# Reshaping a minibinder interface against MraZ

The target is MraZ, a bacterial transcriptional regulator, here from the PVC group. The site combines helices bearing nonpolar and basic side chains with neighbouring strands and loops.

Target sequence: MDGMEQGVFVGTYRHALDPKRRLTIPSEWRALMAETNRVYVIPGIEERCLYVYTAQEMTRRMQKVRDLSVADEKARTLLRQVASQASSAVWDSQGRIRINDALLEHAGIEAQVVLSGAFFRFEVWSPGEFDRVSRESAEGGLAEAARYAGF

The starting design is a 72-residue minibinder with three helices: NIIQKLSLAMFLVIFEMDDDDEDEVKKAKKKVFKFMEKMEKGGSEDDEKEGKELLKMLKKMYKRIKKKNLNQ

Predicted complex (target, then binder):
């Protein structure tokens, strides 16, 4: 019953935001979230990007956060600080979501996005920041295939 | 704001860790929470340096965890 088959987020997708500044989650990725259309968006650290978690993954990982926060005033301060910077979003029948302007500004996103799979989550980047970080990582070789696929 | 940055970094480290990381992350949490308590009681110039070093530690830890997750 709990032998969950883990679909993972892989691949790189590039597109322009639509006129209402919405991005499209690929249909392959939406299939991994068939029970809900809600995601949670958290700003990255040092990297100017956004981390997007499924509702299921957020629920599962929040248990570790709650375990660490039991009866600790500093944990409440930590959680308050994070919650003020995060957001939830729902995608519509065409797979589009709107990410609030503060988060888009954090990631330096203006007109175009790169959606990059990261297995248990995906990431949203501006093309310039994604290409810069991928180039710096190319010494290890892991990002080179994604960069070529994304043109 | 160093507290805001430390909070987000600590959260992401906890959020992305697996069982193999737990002991290291708990130690980092103790250091970060002790620092946050000191800052609530009135910080000093040395506290800014300490906060930056803690942030560097968390970012290094996060990068290691992220790399490990990609290799799985």
């Amino acid at each position: 019953m709990d032998g969950m088959e883990q679909g993972v987020f892989v691949g790189t997708y590039r597109h322009a935001l639509d006129p209402k500044r919405r991005l499209t989650i690929p249909s392959e990725w939406r299939a991994l979230m068939a029970e809900t259309n809600r995601v949670y968006v958290i700003p990255g650290i040092e990297e100017r990007c956004l981390y997007v978690y499924t509702a299921q993954e957020m629920t599962r990982r929040m248990q570790k956060v709650r375990d660490l926060s039991v009866a600790d005033e500093k944990a409440r301060t930590l959680l308050r600080q994070v919650a003020s910077q995060a957001s939830s979003a729902v995608w519509d029948s065409q797979g589009r979501i709107r990410i609030n302007d503060a988060l888009l500004e954090h990631a330096g996103i203006e007109a175009q996005v790169v959606l990059s799979g990261a297995f248990f989550r995906f990431e949203v980047w501006s093309p310039g920041e994604f290409d810069r970080v991928s180039r710096e990582s190319a010494e290890g070789g892991l990002a080179e295939a994604a960069r070529y696929a994304g043109f | 704001n160093i507290i805001q940055k430390l909070s987000l970094a600590m959260f992401l480290v906890i959020f992305e860790m697996d069982d193999d990381d737990e002991d290291e992350v708990k130690k980092a949490k103790k250091k970060v929470f002790k620092f946050m308590e000191k800052m609530e009681k009135g910080g000093s110039e040395d506290d800014e340096k300490e906060g930056k070093e803690l942030l560097k530690m968390l970012k290094k830890m996060y990068k290691r965890i992220k790399k490990k997750n990609l290799n799985q």

Every structure and binding effect described here is a computed prediction, not a measurement. Each trial mutates the current lead, initially the starting design, and is judged against it.

## Helix 1 and the interface rim

Trial 1 makes K5I in helix 1, where the binder's Lys5 has no lasting contact with the target. What K5I is predicted to do to binding is weaken it greatly. The variant cannot be placed reliably on MraZ. The contacts do not explain this, though isoleucine removes a surface charge and is less suited to a helix.

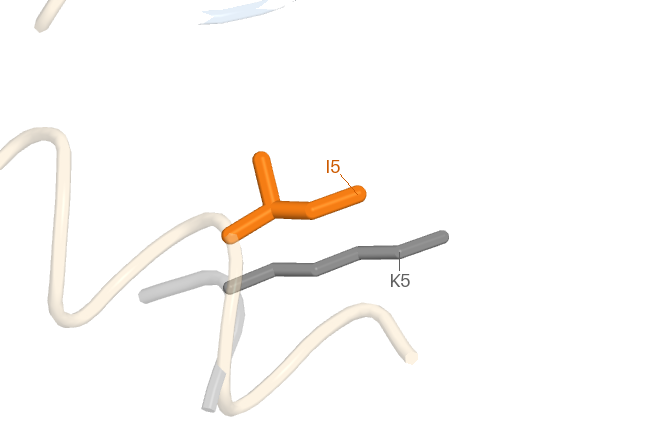
K5I, with the old side chain gray and the new one orange; target residues are blue in close-ups, but none is near enough to appear here. Each close-up shows one of several predicted models, with close polar atoms joined by dashes; the discussion ignores those that don't recur across predictions.

Trial 2 is S7F, at a helix 1 serine that lies against the target's Leu78 and Gln81. Introduced into the binder, S7F gives a predicted affinity that is severely compromised. No dependable binding position emerges, perhaps because a ring cannot fit where serine sits so near the target helix.

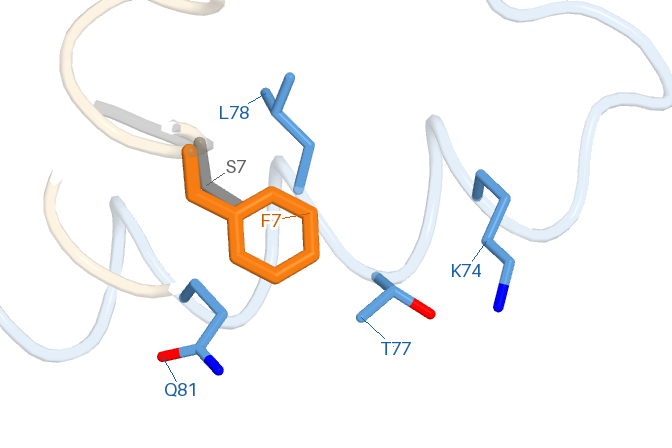
S7F beside the target's Lys74, Thr77, Leu78 and Gln81.

Trial 3, E37M, replaces a helix 2 glutamate that rests against the target's Lys74. The variant's computed affinity falls far below the current lead's, and its placement is uncertain. Methionine offers similar length without the negative charge, which may matter beside a lysine.

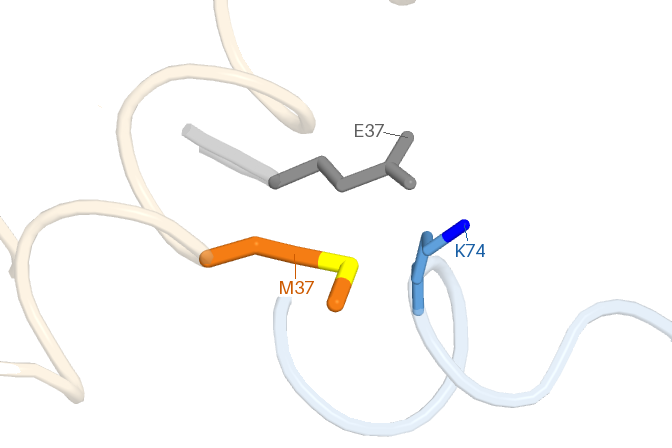
E37M beside the target's Lys74.

Trial 4 makes E40A further along helix 2, where Glu40 only grazes the target's Thr77. In terms of predicted binding, E40A is a step backward. The model no longer settles on a trustworthy complex, which so faint a contact does not readily explain.

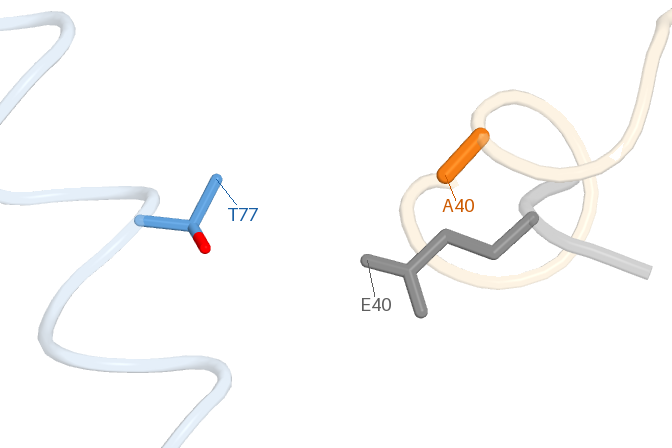
E40A beside the target's Thr77.

Trial 5 is M61L in helix 3, where the binder's Met61 forms no persistent target contact. The model reports essentially unaltered binding. Leucine does not engage MraZ either, so this nonpolar exchange probably goes unnoticed at the interface. The starting design remains the current lead.

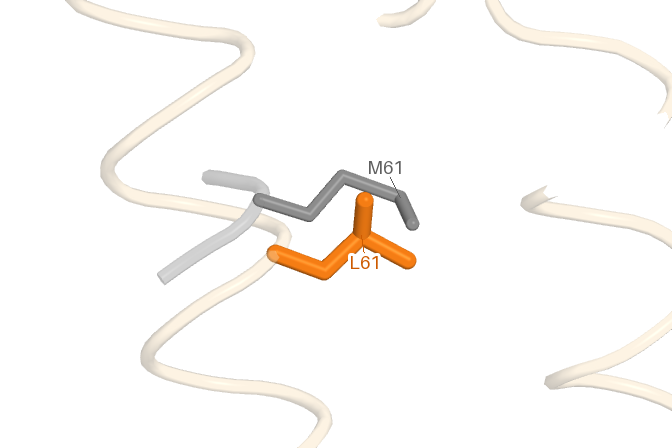
M61L, with no target residue near enough to be drawn.

## Aromatic and polar contacts of helices 1 and 2

Trial 6, F33Y, adds a hydroxyl to a helix 2 ring that sits against the target's Asp72, Lys74, Ala75 and Leu78. Its predicted effect is to weaken binding. Tyrosine keeps the same neighbours but gains no hydrogen bond to them, so the hydroxyl may lose contact with water without compensation.

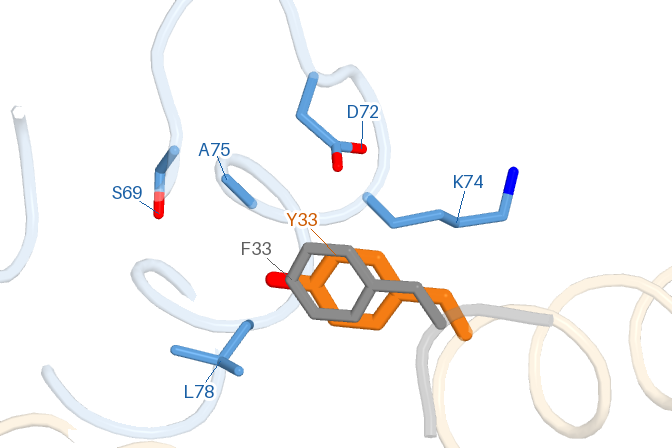
F33Y among the target's Ser69, Asp72, Lys74, Ala75 and Leu78.

Trial 7 pairs E16V with M17F. At the end of helix 1, Glu16 hydrogen-bonds to the target's Tyr53 and forms a salt bridge with its Arg121, while Met17, in the following loop, brushes the target's Lys64. Together the mutations leave predicted affinity badly compromised, with no reliable docking. Valine cannot supply glutamate's polar interactions, a plausible cause, although M17F may contribute.

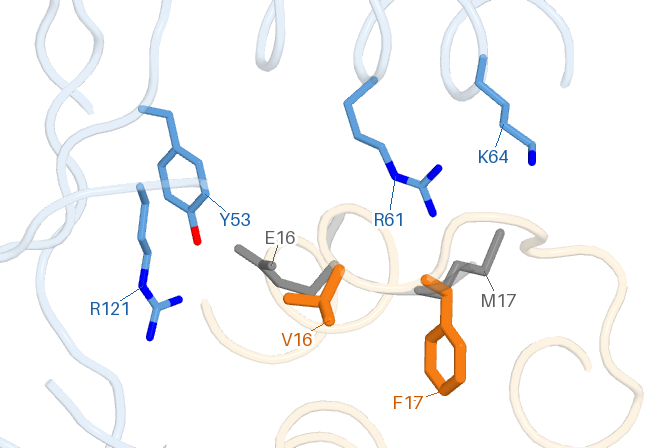
E16V and M17F near the target's Tyr53, Arg61, Lys64 and Arg121.

Trial 8 combines M10A in helix 1 with F33I. Both old residues touch the target's Leu78, and Phe33 also meets its Asp72, Lys74 and Ala75. This variant's computed affinity is lower than the current lead's. Ala10 scarcely reaches Leu78, Ile33 retains only Lys74 and Ala75, and the binder's Phe11 also loses Leu78. Uncovering that leucine probably hurts, though the cost cannot be divided between the mutations.

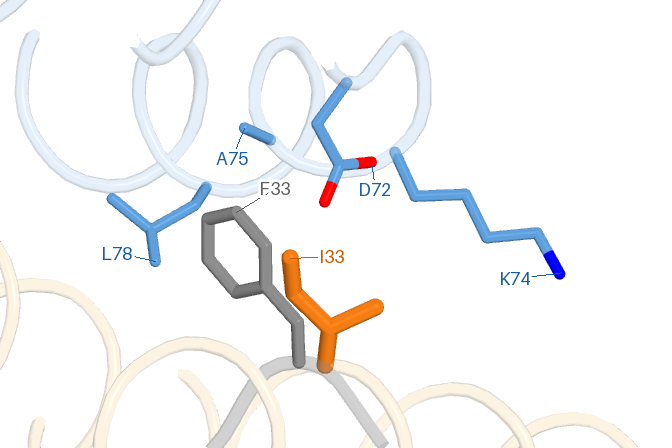
F33I among the target's Asp72, Lys74, Ala75 and Leu78.

Trial 9 is Q4G, near the start of helix 1, where Gln4 leans on the target's Gln85. For predicted binding, Q4G is an improvement, and the variant becomes the current lead. Gly4 hydrogen-bonds to Gln85 through its backbone. Removing the side chain may let the helix approach more closely, and glycine tends to cost less near a helix end than in its middle.

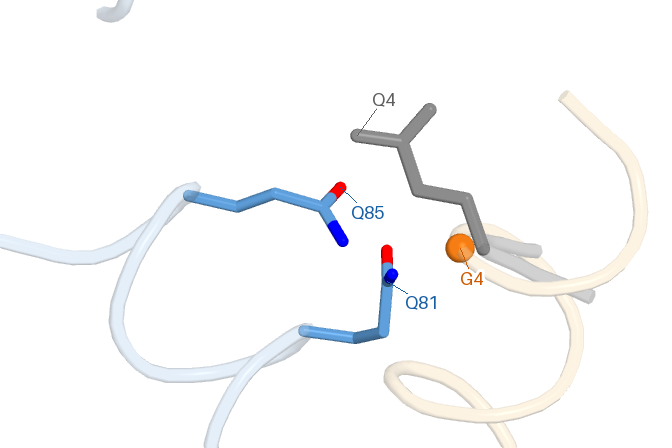
Q4G beside the target's Gln81 and Gln85.

## The target-facing side of helix 1

Trial 10 applies K5I and L12N to the Q4G lead. The binder's Lys5 has no stable target contact, while Leu12 nestles against the target's Ile42, Ile45 and Tyr51. The model returns strongly impaired binding. Ile5 skims the target's Gln85, Asn12 touches only its Ile45, and the binder's Glu16 loses its hydrogen bond to the target's Tyr53. Since K5I alone was heavily penalized, this result says little about L12N itself.

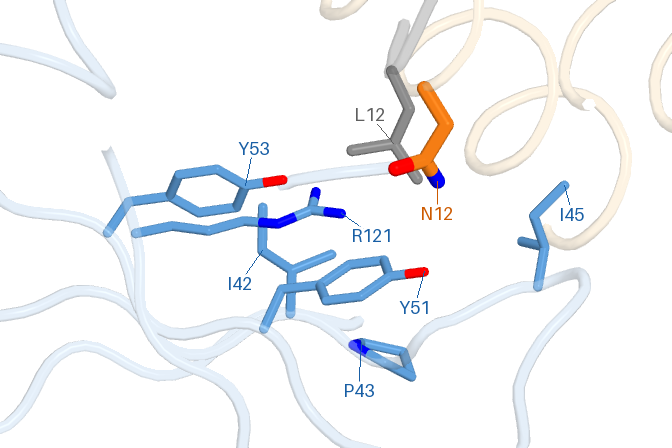
L12N near the target's Ile42, Pro43, Ile45, Tyr51, Tyr53 and Arg121.

Trial 11 joins F11D with E37F. The binder's Phe11 occupies a pocket of target residues Ile42, Met62, Val65, Leu78, Leu79 and Val82, and Glu37 touches the target's Lys74. The pair is predicted to weaken binding drastically, leaving no credible bound arrangement. A charged aspartate is a poor match for an oily pocket, but removing Glu37 was already costly alone, so either mutation could be responsible.

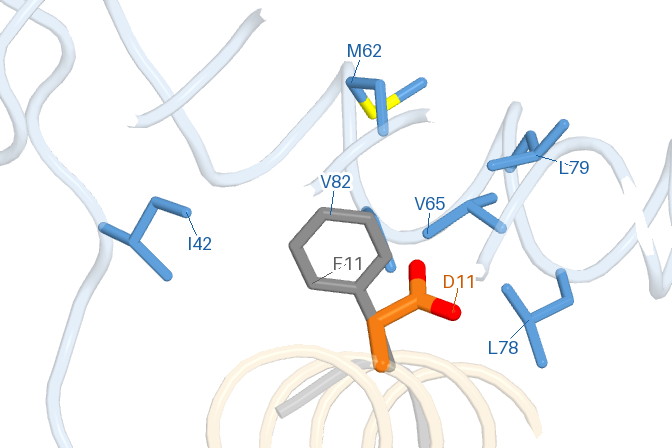
F11D laid onto the earlier design's pose, with the target's Ile42, Met62, Val65, Leu78, Leu79 and Val82.

Trial 12, I3N, changes an isoleucine at the tip of helix 1 that contacts the target's Gln81. With I3N in the binder, predicted affinity is greatly reduced, and the complex cannot be modelled with confidence. Isoleucine may provide useful nonpolar cover for the glutamine, while asparagine is also less favorable within a helix.

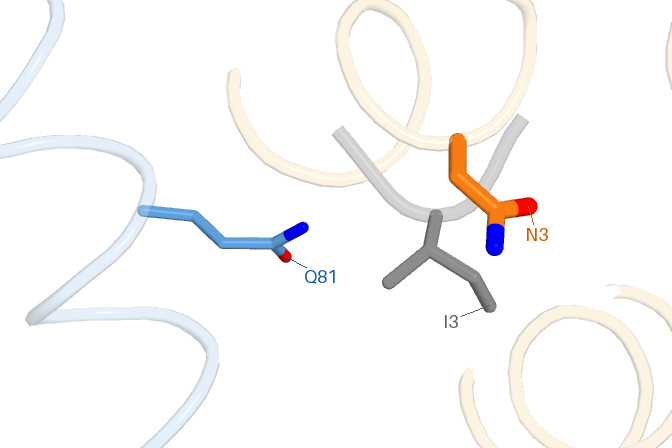
I3N beside the target's Gln81.

Trial 13 makes S7T and F11V. The binder's Ser7 adjoins the target's Leu78 and Gln81, and Phe11 fills the nonpolar pocket. The variant's computed affinity is far below the current lead's. Thr7 keeps serine's neighbours, but Val11 reaches only the target's Leu78 and Val82. An underfilled pocket is a likely cost, although this trial cannot separate it from threonine's effect.

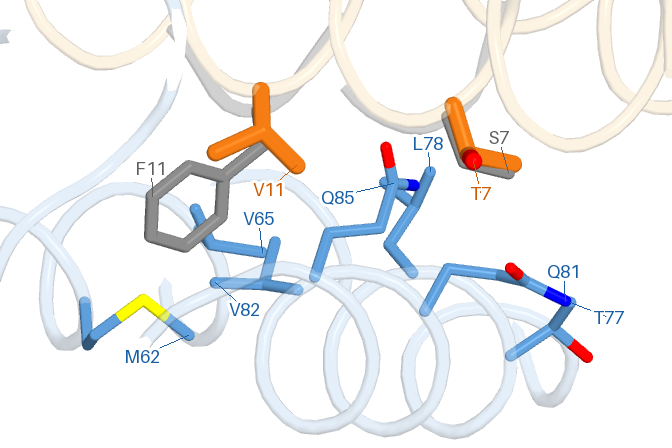
S7T and F11V near the target's Met62, Val65, Leu78, Gln81 and Val82.

Trial 14 combines F15Y in helix 1 with K29L in helix 2. Phe15 contacts the target's Tyr53, Met58 and Arg61, with a backbone hydrogen bond to the last, and Lys29 lies against the target's Leu68. In terms of predicted binding, the pair is a gain, and both join Q4G in the current lead. Tyr15 exchanges the target's Met58 for its Arg121, while Leu29 touches both Leu68 and Ser69. Tyrosine may suit this partly polar edge and leucine its nonpolar neighbour, but neither can be credited separately.

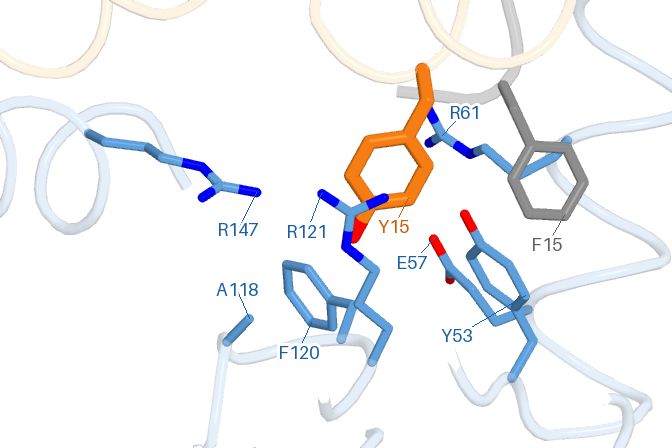
F15Y near the target's Tyr53, Glu57, Arg61, Ala118, Phe120 and Arg121.

Trial 15 makes L12N alone, where the binder's Leu12 now touches the target's Ile45 and Tyr51. The model indicates improved binding, and L12N is carried forward. Asn12 hydrogen-bonds to the target's Glu46, Tyr51 and Arg121, and the binder's Tyr15 gains a hydrogen bond to the backbone of the target's Ala118. An amide can both donate and accept hydrogen bonds, which probably suits this polar cluster. Unlike in trial 10, Lys5 is intact and Tyr15 and Leu29 are present, so context may explain the different outcome.

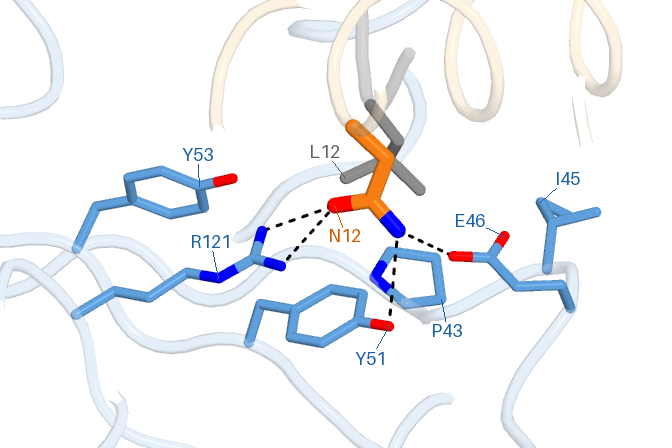
L12N near the target's Pro43, Ile45, Glu46, Tyr51, Tyr53 and Arg121.

## Packing and charge across the three helices

Trial 16 pairs L8N in helix 1 with L55F in helix 3. Leu8 lies against the target's Ile45, Val82 and Gln85, while Leu55 only brushes that Ile45. What the pair does to modelled binding is weaken it sharply. Asn8 trades its packing for a hydrogen bond to the backbone of the target's Pro43, and Phe55 remains marginal. The binder's Asn12 loses its bonds to the target's Glu46 and Tyr51. The new bond seems poor compensation, though neither mutation is isolated.

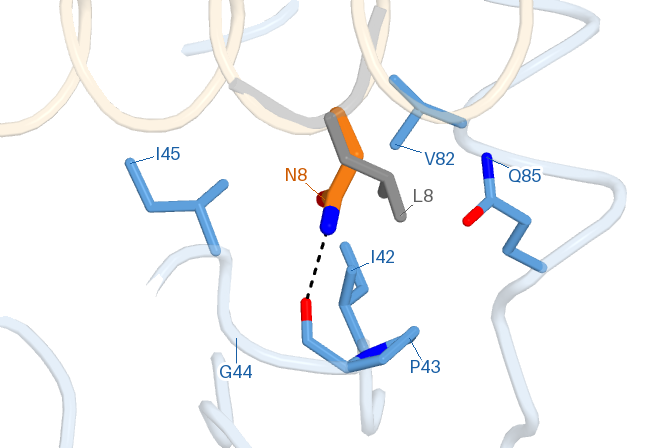
L8N near the target's Ile42, Pro43, Gly44, Ile45, Val82 and Gln85.

Trial 17 is M36A, shortening a helix 2 side chain that spans the target's Lys74, Thr77 and Leu78. The resulting affinity is predicted to be severely compromised. Ala36 has no lasting target contact, the binder shifts, and its Asn12 lets go of the target's Glu46 and Tyr51. Methionine's reach probably helps hold the whole binder in register.

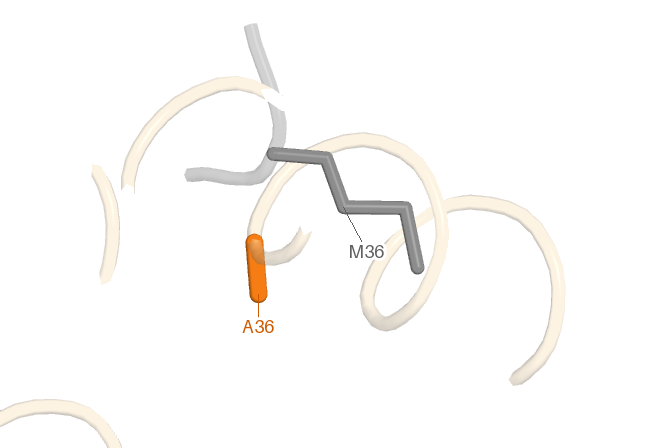
M36A, with the old binder laid onto the new pose and no target residue near enough to be drawn.

Trial 18 makes S7T alone, at the serine beside the target's Leu78 and Gln81. The variant's computed affinity drops far below the current lead's. Thr7 keeps those neighbours, yet the binder's Asn12 loses its bonds to the target's Glu46 and Tyr51, and Tyr15 loses one to the backbone of the target's Phe120. Taken with S7F, this suggests a fit so close that even an added methyl displaces helix 1.

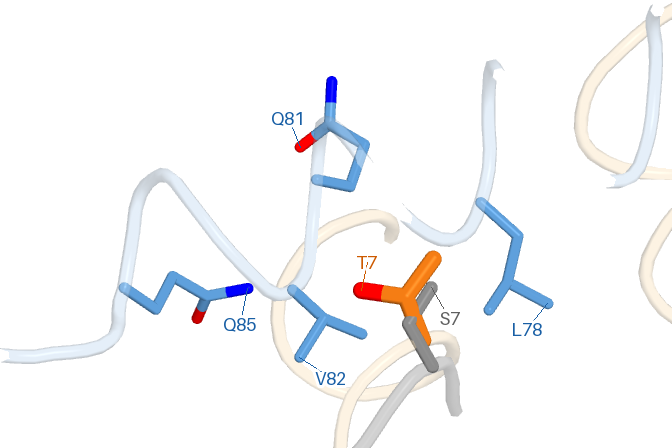
S7T beside the target's Leu78, Gln81, Val82 and Gln85.

Trial 19 combines L55Y and K66S in helix 3. Leu55 grazes the target's Ile45, and Lys66 forms a salt bridge with its Glu47. In terms of predicted binding, the pair is a step backward. Tyr55 adds no firm contact, and Ser66 no longer engages the target. The lost charge pair is a reasonable explanation, but the larger ring at position 55 may share responsibility.

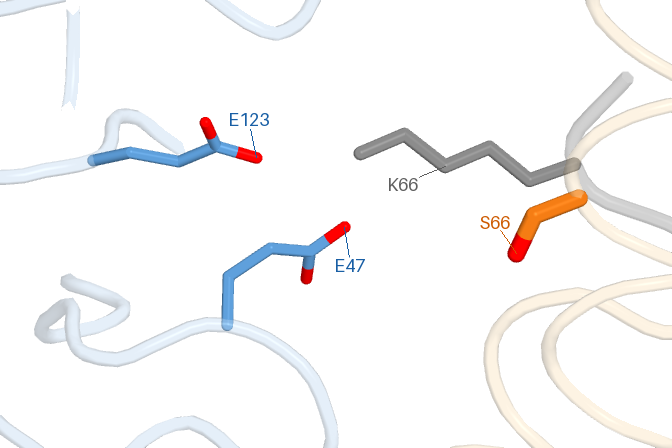
K66S near the target's Glu47 and Glu123.

## What the MraZ surface asks of a binder

The best design is the lead from trial 15, carrying Q4G, L12N, F15Y and K29L. It has a confidently modelled interface and is predicted to bind far better than the starting design.

Final sequence: NIIGKLSLAMFNVIYEMDDDDEDEVKKALKKVFKFMEKMEKGGSEDDEKEGKELLKMLKKMYKRIKKKNLNQ

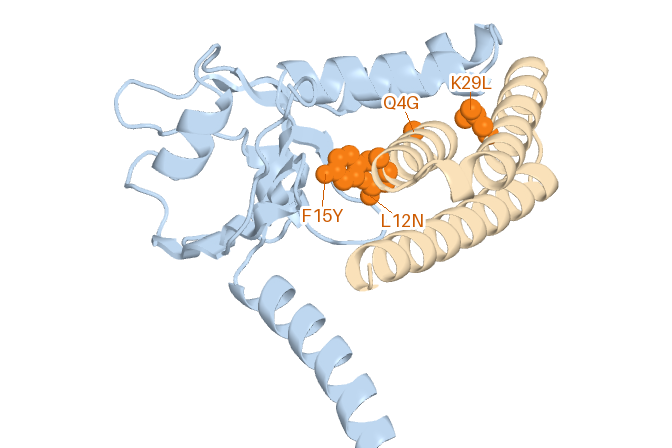
The final complex, with the target pale blue, the binder pale orange and the side chains that differ from the start as orange spheres.

The predictions favor a nonpolar centre, with the binder's Phe11 in the target's pocket and Leu8 and Met10 alongside. Helix 2 supports it through Phe33 and Met36 around the target's Leu78, with Leu29 against the target's Leu68. At the start of helix 1, the favored residues are isoleucine at 3, glycine at 4, lysine at 5 and a small serine at 7.

Toward the target's strands and loops, the predictions favor hydrogen-bonding side chains, Asn12 and Tyr15, although Tyr15 was tested only together with Leu29. They also favor keeping complementary charges: the binder's Glu16 by the target's Arg121, Glu37 by its Lys74 and Lys66 by its Glu47.

The changes to avoid, according to these predictions, are added bulk at binder position 7, a hydroxyl on Phe33, shortening Met36 and nonpolar replacements for Lys5, Glu37 or Glu40. Smaller or polar residues in the nonpolar centre also look unfavorable, though that evidence comes from paired mutations.